Scientist: Which surface of the bacterial damage-inducible protein CinA does this 84-residue minibinder cover?

The target sequence: MKNLESLVKQLKGNNIKVAVAESCTGGLLAAELTSIPGSSEFFEIGLITYSNEAKINLLGVKNSTIQQYGAVSENTAKEMALRIRDIANAHIGIAITGIAGPGGGSKDKPVGLVYIGIAMENNILIYKHLFAGNRKNIRKQSVSSAIANSLLLLMEER

The starting binder: MRERQRRALEAKLARIRAGKTPIAVLFFEILDLAQDGEIDKDQFRELFRALQRAAERRGELPPNIERMSRLYDRFAAEHFDRNQ

Predicted starting complex, target first:
Amino acid sequence: MKNLESLVKQLKGNNIKVAVAESCTGGLLAAELTSIPGSSEFFEIGLITYSNEAKINLLGVKNSTIQQYGAVSENTAKEMALRIRDIANAHIGIAITGIAGPGGGSKDKPVGLVYIGIAMENNILIYKHLFAGNRKNIRKQSVSSAIANSLLLLMEER
Amino acid sequence: MRERQRRALEAKLARIRAGKTPIAVLFFEILDLAQDGEIDKDQFRELFRALQRAAERRGELPPNIERMSRLYDRFAAEHFDRNQ
Repeated sequence: MKNLESLVKQLKGNNIKVAVAESCTGGLLAAELTSIPGSSEFFEIGLITYSNEAKINLLGVKNSTIQQYGAVSENTAKEMALRIRDIANAHIGIAITGIAGPGGGSKDKPVGLVYIGIAMENNILIYKHLFAGNRKNIRKQSVSSAIANSLLLLMEER
Repeated sequence: MRERQRRALEAKLARIRAGKTPIAVLFFEILDLAQDGEIDKDQFRELFRALQRAAERRGELPPNIERMSRLYDRFAAEHFDRNQ
């Protein structure tokens, strides 16, 4: 909660607009960001692109990116973050794609693998995680990481 | 005071080792401990170095680790060194 409040203060204080694209977190990031009163000052849009088709058709992730690297990949997270920022005409695009489990993992892409993309100004930053815990834990950690890393980036830019 | 600081240090080291919390979240928790006077400068350094090792073990990207290092240095200078 402290990181969320700090992030919101930075966003409001600098008139920064945010848009989010979520997959495995199912809207939890958007829900957290909008849980603070006055969120309409910074929050533009959240898309829950849960299927590959939604990522391609609604968000504009390249079909070739998903075919070549998969929906859970650095490449897909990068495109999701850049695309949601552009769609929203926002300053920051935040994307989350991963495997919350209990199923859906493989040897190469185990349960708990999550990529978070943050697009801001001329930066596109990708955070790869292998989170421990059950489905609920992995989703919560993903949201917490997205918030903390966004705050880290904003504080470093000052 | 010293016992409280030791307990705060040990508790945070345990959380870093447990691997259940995102590295960036732990980083801000360490900053909060220092800001609140719960740990001294040496303990702050010890926690940050433990966090760096954990970040490396978990495969955190080098640019993210470097970003945390720059904020760590800035915080230390502003909070511990300027006030001395």

Colleague: Mainly the target's last helix, plus a nearby strand and the N-terminal end. The binder rests its second and fourth helices there. All the structures and binding outcomes here are computed, not measured.

Scientist: Pick the word for predicted binding when the binder's Glu60 goes to Leu: stronger or weaker?

Colleague: Weaker. Neither side chain makes steady contact with the target from this loop. The binder's Arg67 loses its packing on target Leu153, but the contacts don't explain why. The starting design remains the parent sequence.

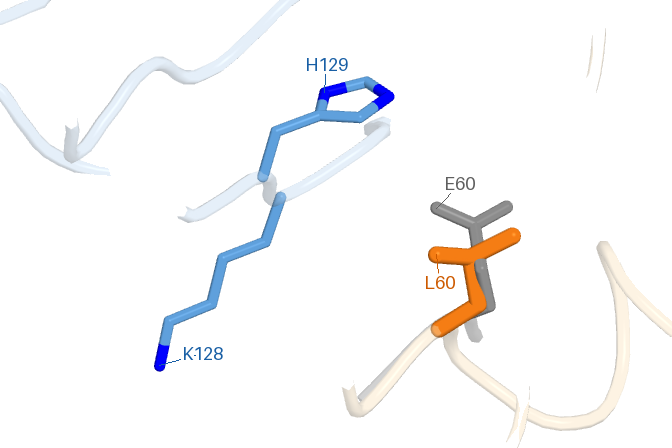
Glu60 to Leu near target Lys128 and His129, with the old side chain gray, the new one orange and target residues blue. Throughout, dashed lines are the polar contacts of just the one model drawn; the description keeps to bonds found in a majority of the models.

Scientist: Weaker or stronger in the predictions: the binder with Asp32 to Asn?

Colleague: Neither. On the second helix, Asp32 only grazes target Lys2, while the neutral Asn packs against it. That brings no clear gain, so the parent stays.

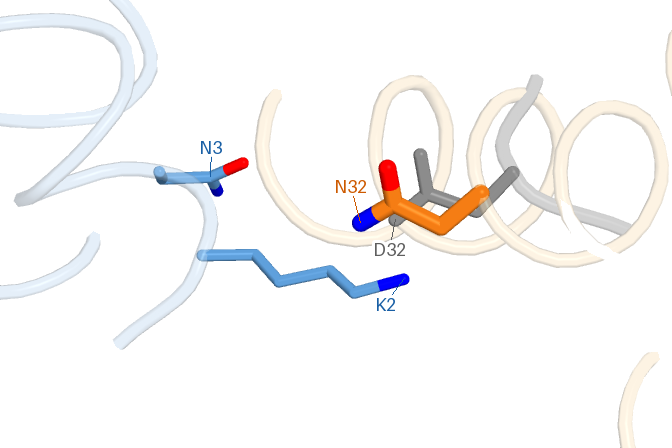
Asp32 to Asn, with target Lys2 and Asn3.

Scientist: Does a candidate with Phe28 to Gln and Asn64 to Leu retain, exceed or fall short of the parent's predicted binding?

Colleague: It falls far short, and has no reliable docked position. In the parent, the second helix's Phe28 lies against target Asn3, Ala148, Leu151, Leu152 and Met155, and the fourth helix's Asn64 against target Tyr127. Putting polar Gln on that largely greasy patch is the likely problem, though the mutations aren't separated.

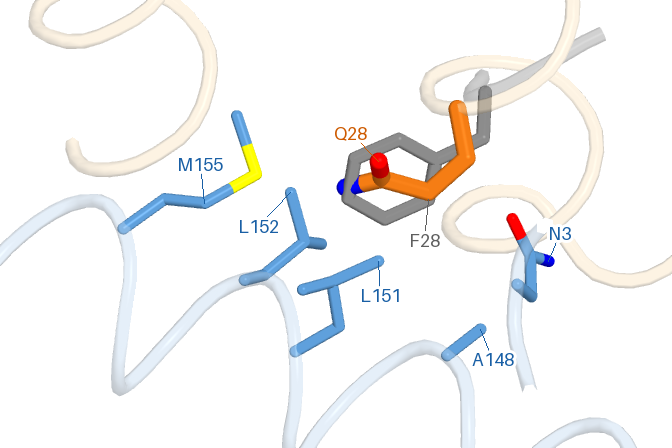
Phe28 to Gln, with target Asn3, Ala148, Leu151, Leu152 and Met155.

Scientist: Take Glu60 to Arg, Arg70 to Glu and Arg74 to Lys. Stronger or weaker predicted binding?

Colleague: Much weaker, and the binder's placement is uncertain. The parent's Arg70, on the fourth helix, forms a salt bridge with target Glu156, which a glutamate would presumably repel. Position 60 had no steady contact, and Lys74 keeps the positive charge that sat near target Arg158. Any of them could contribute.

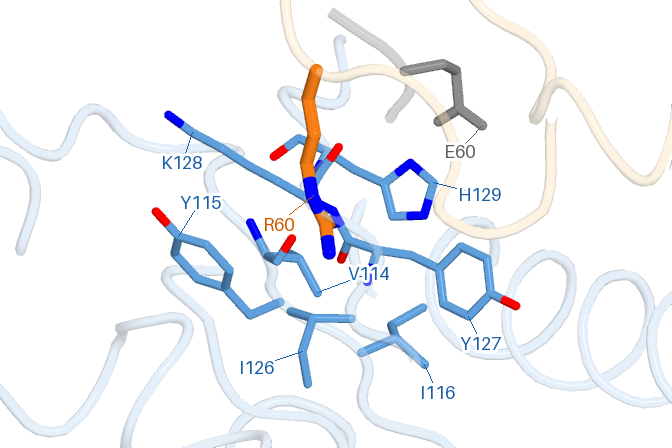
Glu60 to Arg, with the candidate laid onto the parent's pose near target Tyr127, Lys128 and His129.

Scientist: Is the binder with Ala24 to Ile expected to be weaker or stronger?

Colleague: Stronger, and it becomes the parent sequence. On the second helix, Ala touches target Ala148 and Asn149; Ile also reaches Ser145 and Leu152, plausibly filling spare room. The binder's Phe27 and Met68 lose contact with that leucine, while its Glu60 gains a hydrogen bond to target His129, and its Asn64 one to the backbone of target Ile126.

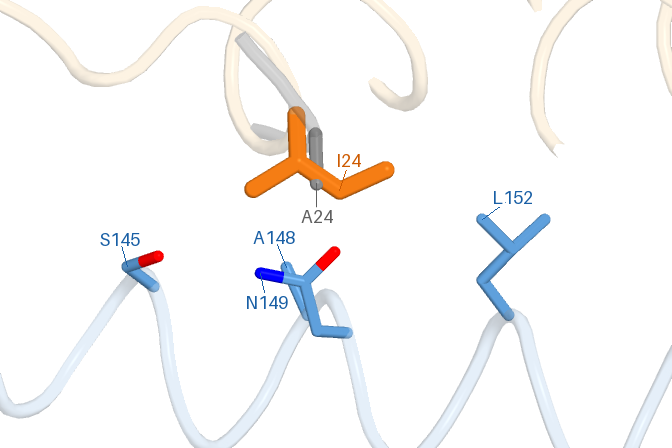
Ala24 to Ile, with target Ser145, Ala148, Asn149 and Leu152.

Scientist: With Ile24 to Leu and Arg74 to Glu, is predicted binding retained, exceeded or reduced?

Colleague: Greatly reduced, with no trustworthy pose. Leu branches differently and may fit Ile's space poorly. Glu replaces an arginine that hydrogen-bonds to the backbone of target Met155, and puts negative charge near target Glu156. I can't apportion the blame.

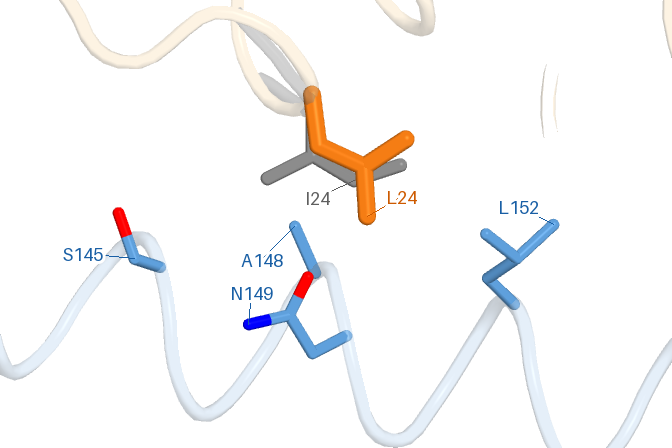
Ile24 to Leu, with target Ser145, Ala148, Asn149 and Leu152.

Scientist: Which word fits the prediction for Lys12 to Leu, Arg15 to Lys and Ile24 to Ala: stronger or weaker?

Colleague: Neither; about equal, so the parent stays. Positions 12 and 15, on the first helix, have no steady target contact. Ala24 touches only target Ala148, but the binder's Phe27 and Met68 return to target Leu152, perhaps compensating. Ile's advantage may therefore depend on the surrounding sequence.

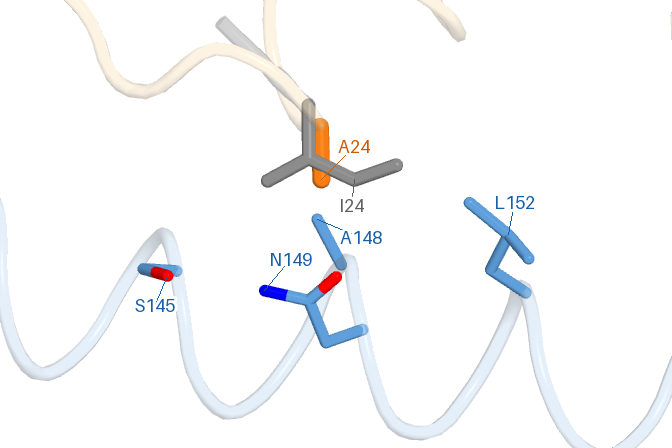
Ile24 to Ala, with target Ser145, Ala148, Asn149 and Leu152.

Scientist: Weaker or stronger, as modelled: Asn64 to Ala with Arg67 to Ser?

Colleague: Weaker. Ala64 still touches target Tyr127 but loses the hydrogen bond to the target backbone. Arg67 lay against target Leu125 and Glu156; Ser hydrogen-bonds to Glu156 and touches Leu152 instead. Shortening both fourth-helix side chains probably gives up useful reach.

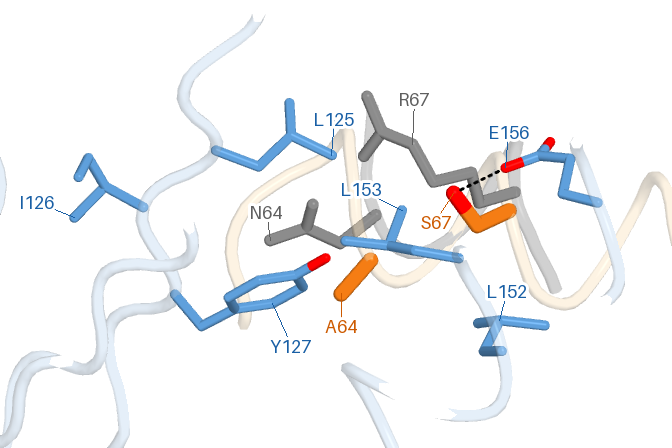
Arg67 to Ser and Asn64 to Ala, with target Leu125, Ile126, Tyr127, Leu152 and Glu156.

Scientist: Does Arg82 to Glu match, exceed or fall short of the parent's computed binding?

Colleague: It roughly matches it, and isn't kept. This position at the far end of the fourth helix has no steady target contact with either charge.

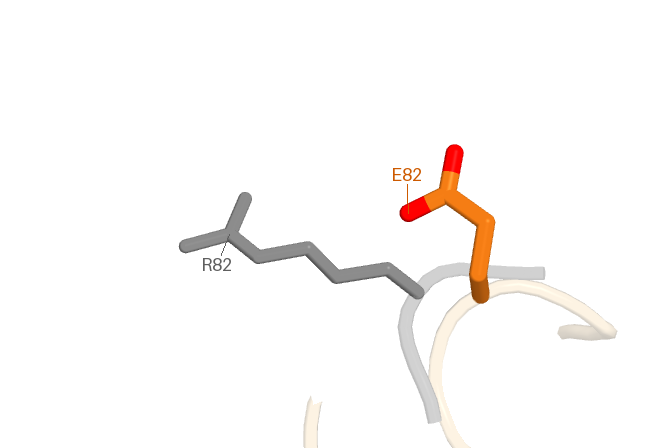
Arg82 to Glu, with no target residue close enough to be drawn.

Scientist: Choose a word for the predicted binding of Val25 to Leu with Arg49 to Glu: stronger or weaker?

Colleague: Stronger, and both mutations carry forward. On the second helix, Leu25 packs on target Ser144 as Val did, while position 49, on the third, makes no steady contact. The binder's Arg74 gains a hydrogen bond to the backbone of target Glu156, but its Pro22 and Glu60 lose contacts. The gain has no obvious explanation there.

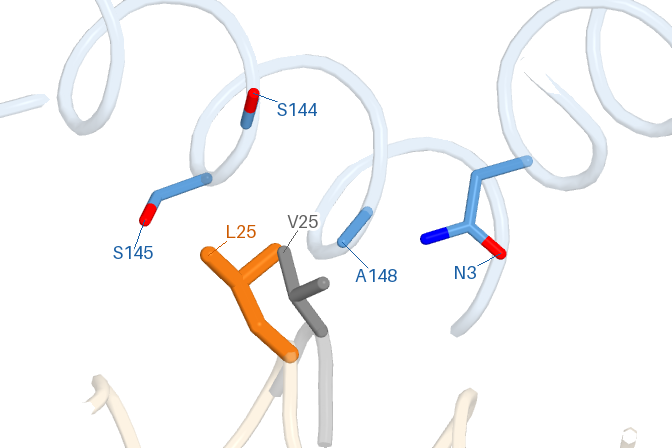
Val25 to Leu, with target Asn3, Ser144, Ser145 and Ala148.

Scientist: Weaker or stronger in prediction: Phe28 to Met, Arg67 to Tyr, Arg70 to Met and Leu71 to Phe together?

Colleague: Far weaker. Met28 misses target Ala148 and Met155, which the ring reached. Tyr67 keeps the same neighbours without the charge, and Met70 loses the salt bridge to target Glu156. Phe71 adds contact with that glutamate but cannot pair with it. My inference is that greasy groups suit this acidic spot poorly, and losing the ring at 28 may hurt too.

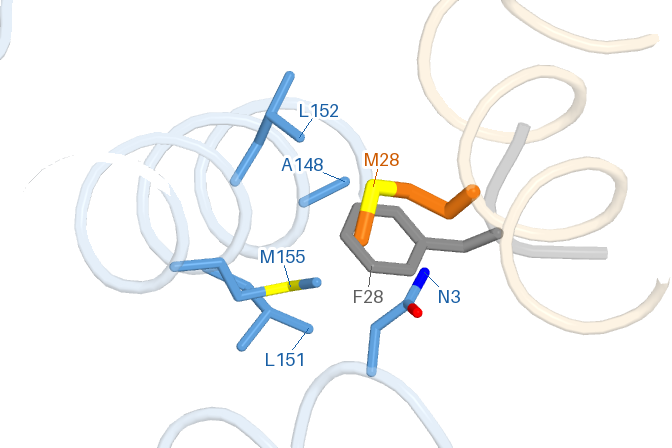
Phe28 to Met, with target Asn3, Ala148, Leu151, Leu152 and Met155.

Scientist: Is a candidate with Phe44 to Ala, Asn64 to Gln and Leu71 to Val expected to retain, exceed or fall short of the parent's binding?

Colleague: To exceed it, making this the new parent. The longer Gln64 keeps target Tyr127 and hydrogen-bonds to target Asn149. Val71, on the fourth helix, keeps target Leu152 and Met155 and adds Glu156, with which the binder's Arg67 now forms a salt bridge. Position 44, on the third helix, has no steady contact. A smaller residue at 71 may let the helices settle closer, but the credit belongs to the group.

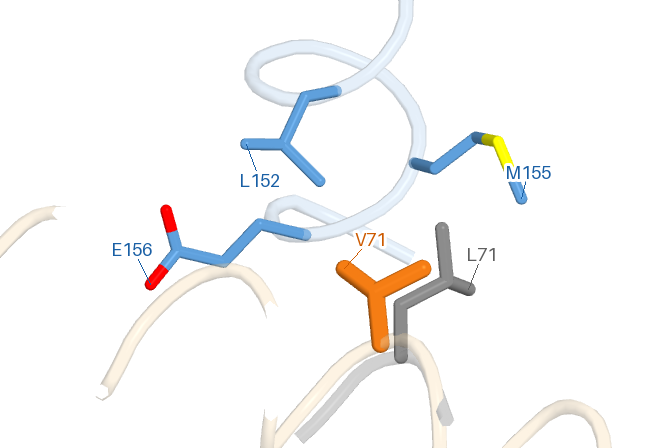
Leu71 to Val, with target Leu152, Met155 and Glu156.

Scientist: For Leu25 to Val, Gln64 to Asn and Val71 to Leu, is predicted binding stronger or weaker?

Colleague: Weaker. Val25 still meets target Ser144, but Asn64 trades the bond to target Asn149 for one to the backbone of Ile126, and Leu71 touches only target Met155. That supports the parent's three residues as a set.

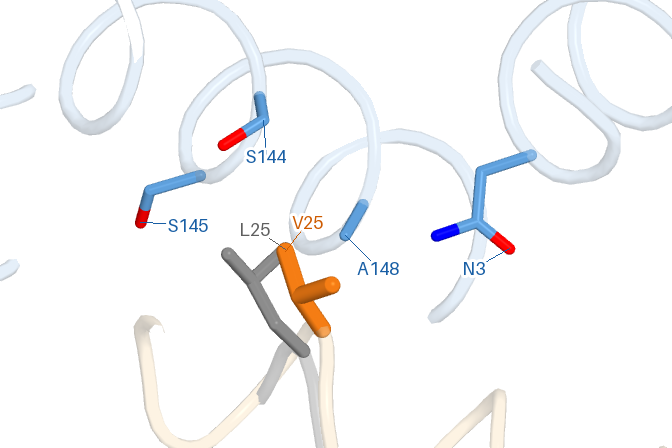
Leu25 to Val, with target Asn3, Ser144, Ser145 and Ala148.

Scientist: Weaker or stronger, as computed: Lys20 to Arg, Asp32 to Asn, Asp40 to Thr and Leu61 to Pro?

Colleague: Stronger, and all are kept. From its loop, Arg20 packs on target Ala132, where Lys only brushed target Gln141. Asn32 keeps contact with target Lys2 and adds a hydrogen bond to Asn3. Loop positions 40 and 61 make no steady contact. Asn32 alone made no clear difference earlier, so it may need this setting, or the others may supply the gain.

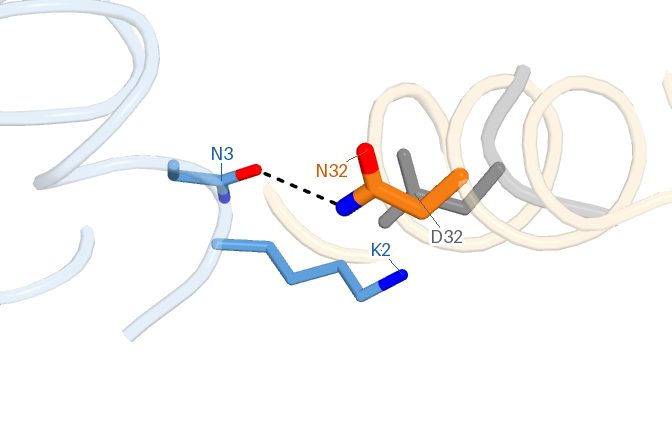
Asp32 to Asn, with target Lys2 and Asn3.

Scientist: Do Ile24 to Pro, Val71 to Phe and Arg74 to Gln retain, exceed or fall short of the parent's predicted binding?

Colleague: They fall far short, leaving no dependable pose. Proline could disturb the second helix where Ile packed, and Phe may crowd Val's place. Gln replaces an arginine that hydrogen-bonded to the backbones of target Met155 and Arg158. Each is a plausible cause.

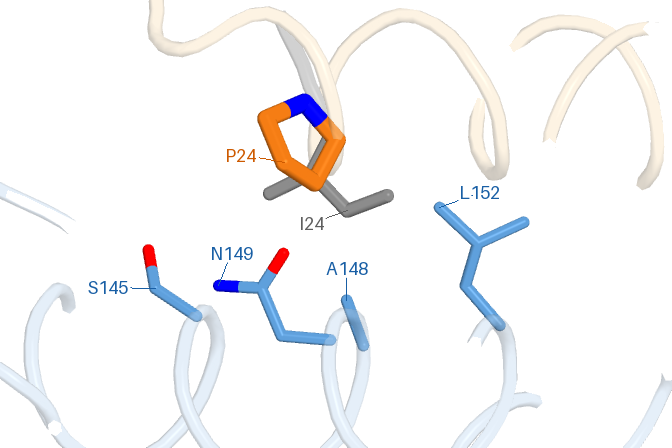
Ile24 to Pro, with target Ser145, Ala148, Asn149 and Leu152.

Scientist: Which design comes out best overall?

Colleague: The parent that took on Arg20, Asn32, Thr40 and Pro61. It also carries Ile24, Leu25, Ala44, Glu49, Gln64 and Val71, and is predicted to bind far better than the start, with a confidently modelled interface.

Its sequence: MRERQRRALEAKLARIRAGRTPIILLFFEILNLAQDGEITKDQARELFEALQRAAERRGEPPPQIERMSRVYDRFAAEHFDRNQ

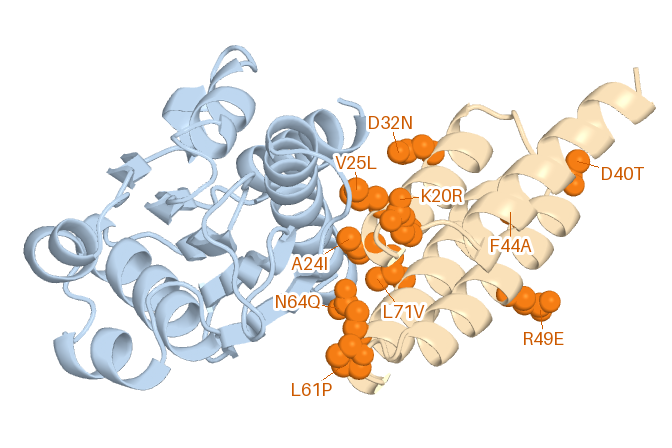
The whole final complex, with the target pale blue, the binder pale orange and side chains that differ from the start as orange spheres.

Scientist: So what does this target want from a binder?

Colleague: The predictions favor a hydrophobic core against the target's last helix, around Ala148, Leu152 and Met155. The binder supplies aromatic Phe28, branched Ile24 and compact Val71, supported by Leu25, Phe27 and Met68. Ile24 is the only mutation that helps alone, and Ala can match it in another setting.

Around that core, they favor polar partners: binder Arg67 and Arg70 for target Glu156, Arg74 for the nearby backbone, Gln64 for target Asn149, and Asn32 and Asp36 for target Asn3 and Lys2.

They disfavor candidates that replace Phe28, strip the positive charge facing target Glu156, put Leu or Pro at 24, or put Phe at 71, although those changes all appear alongside other mutations.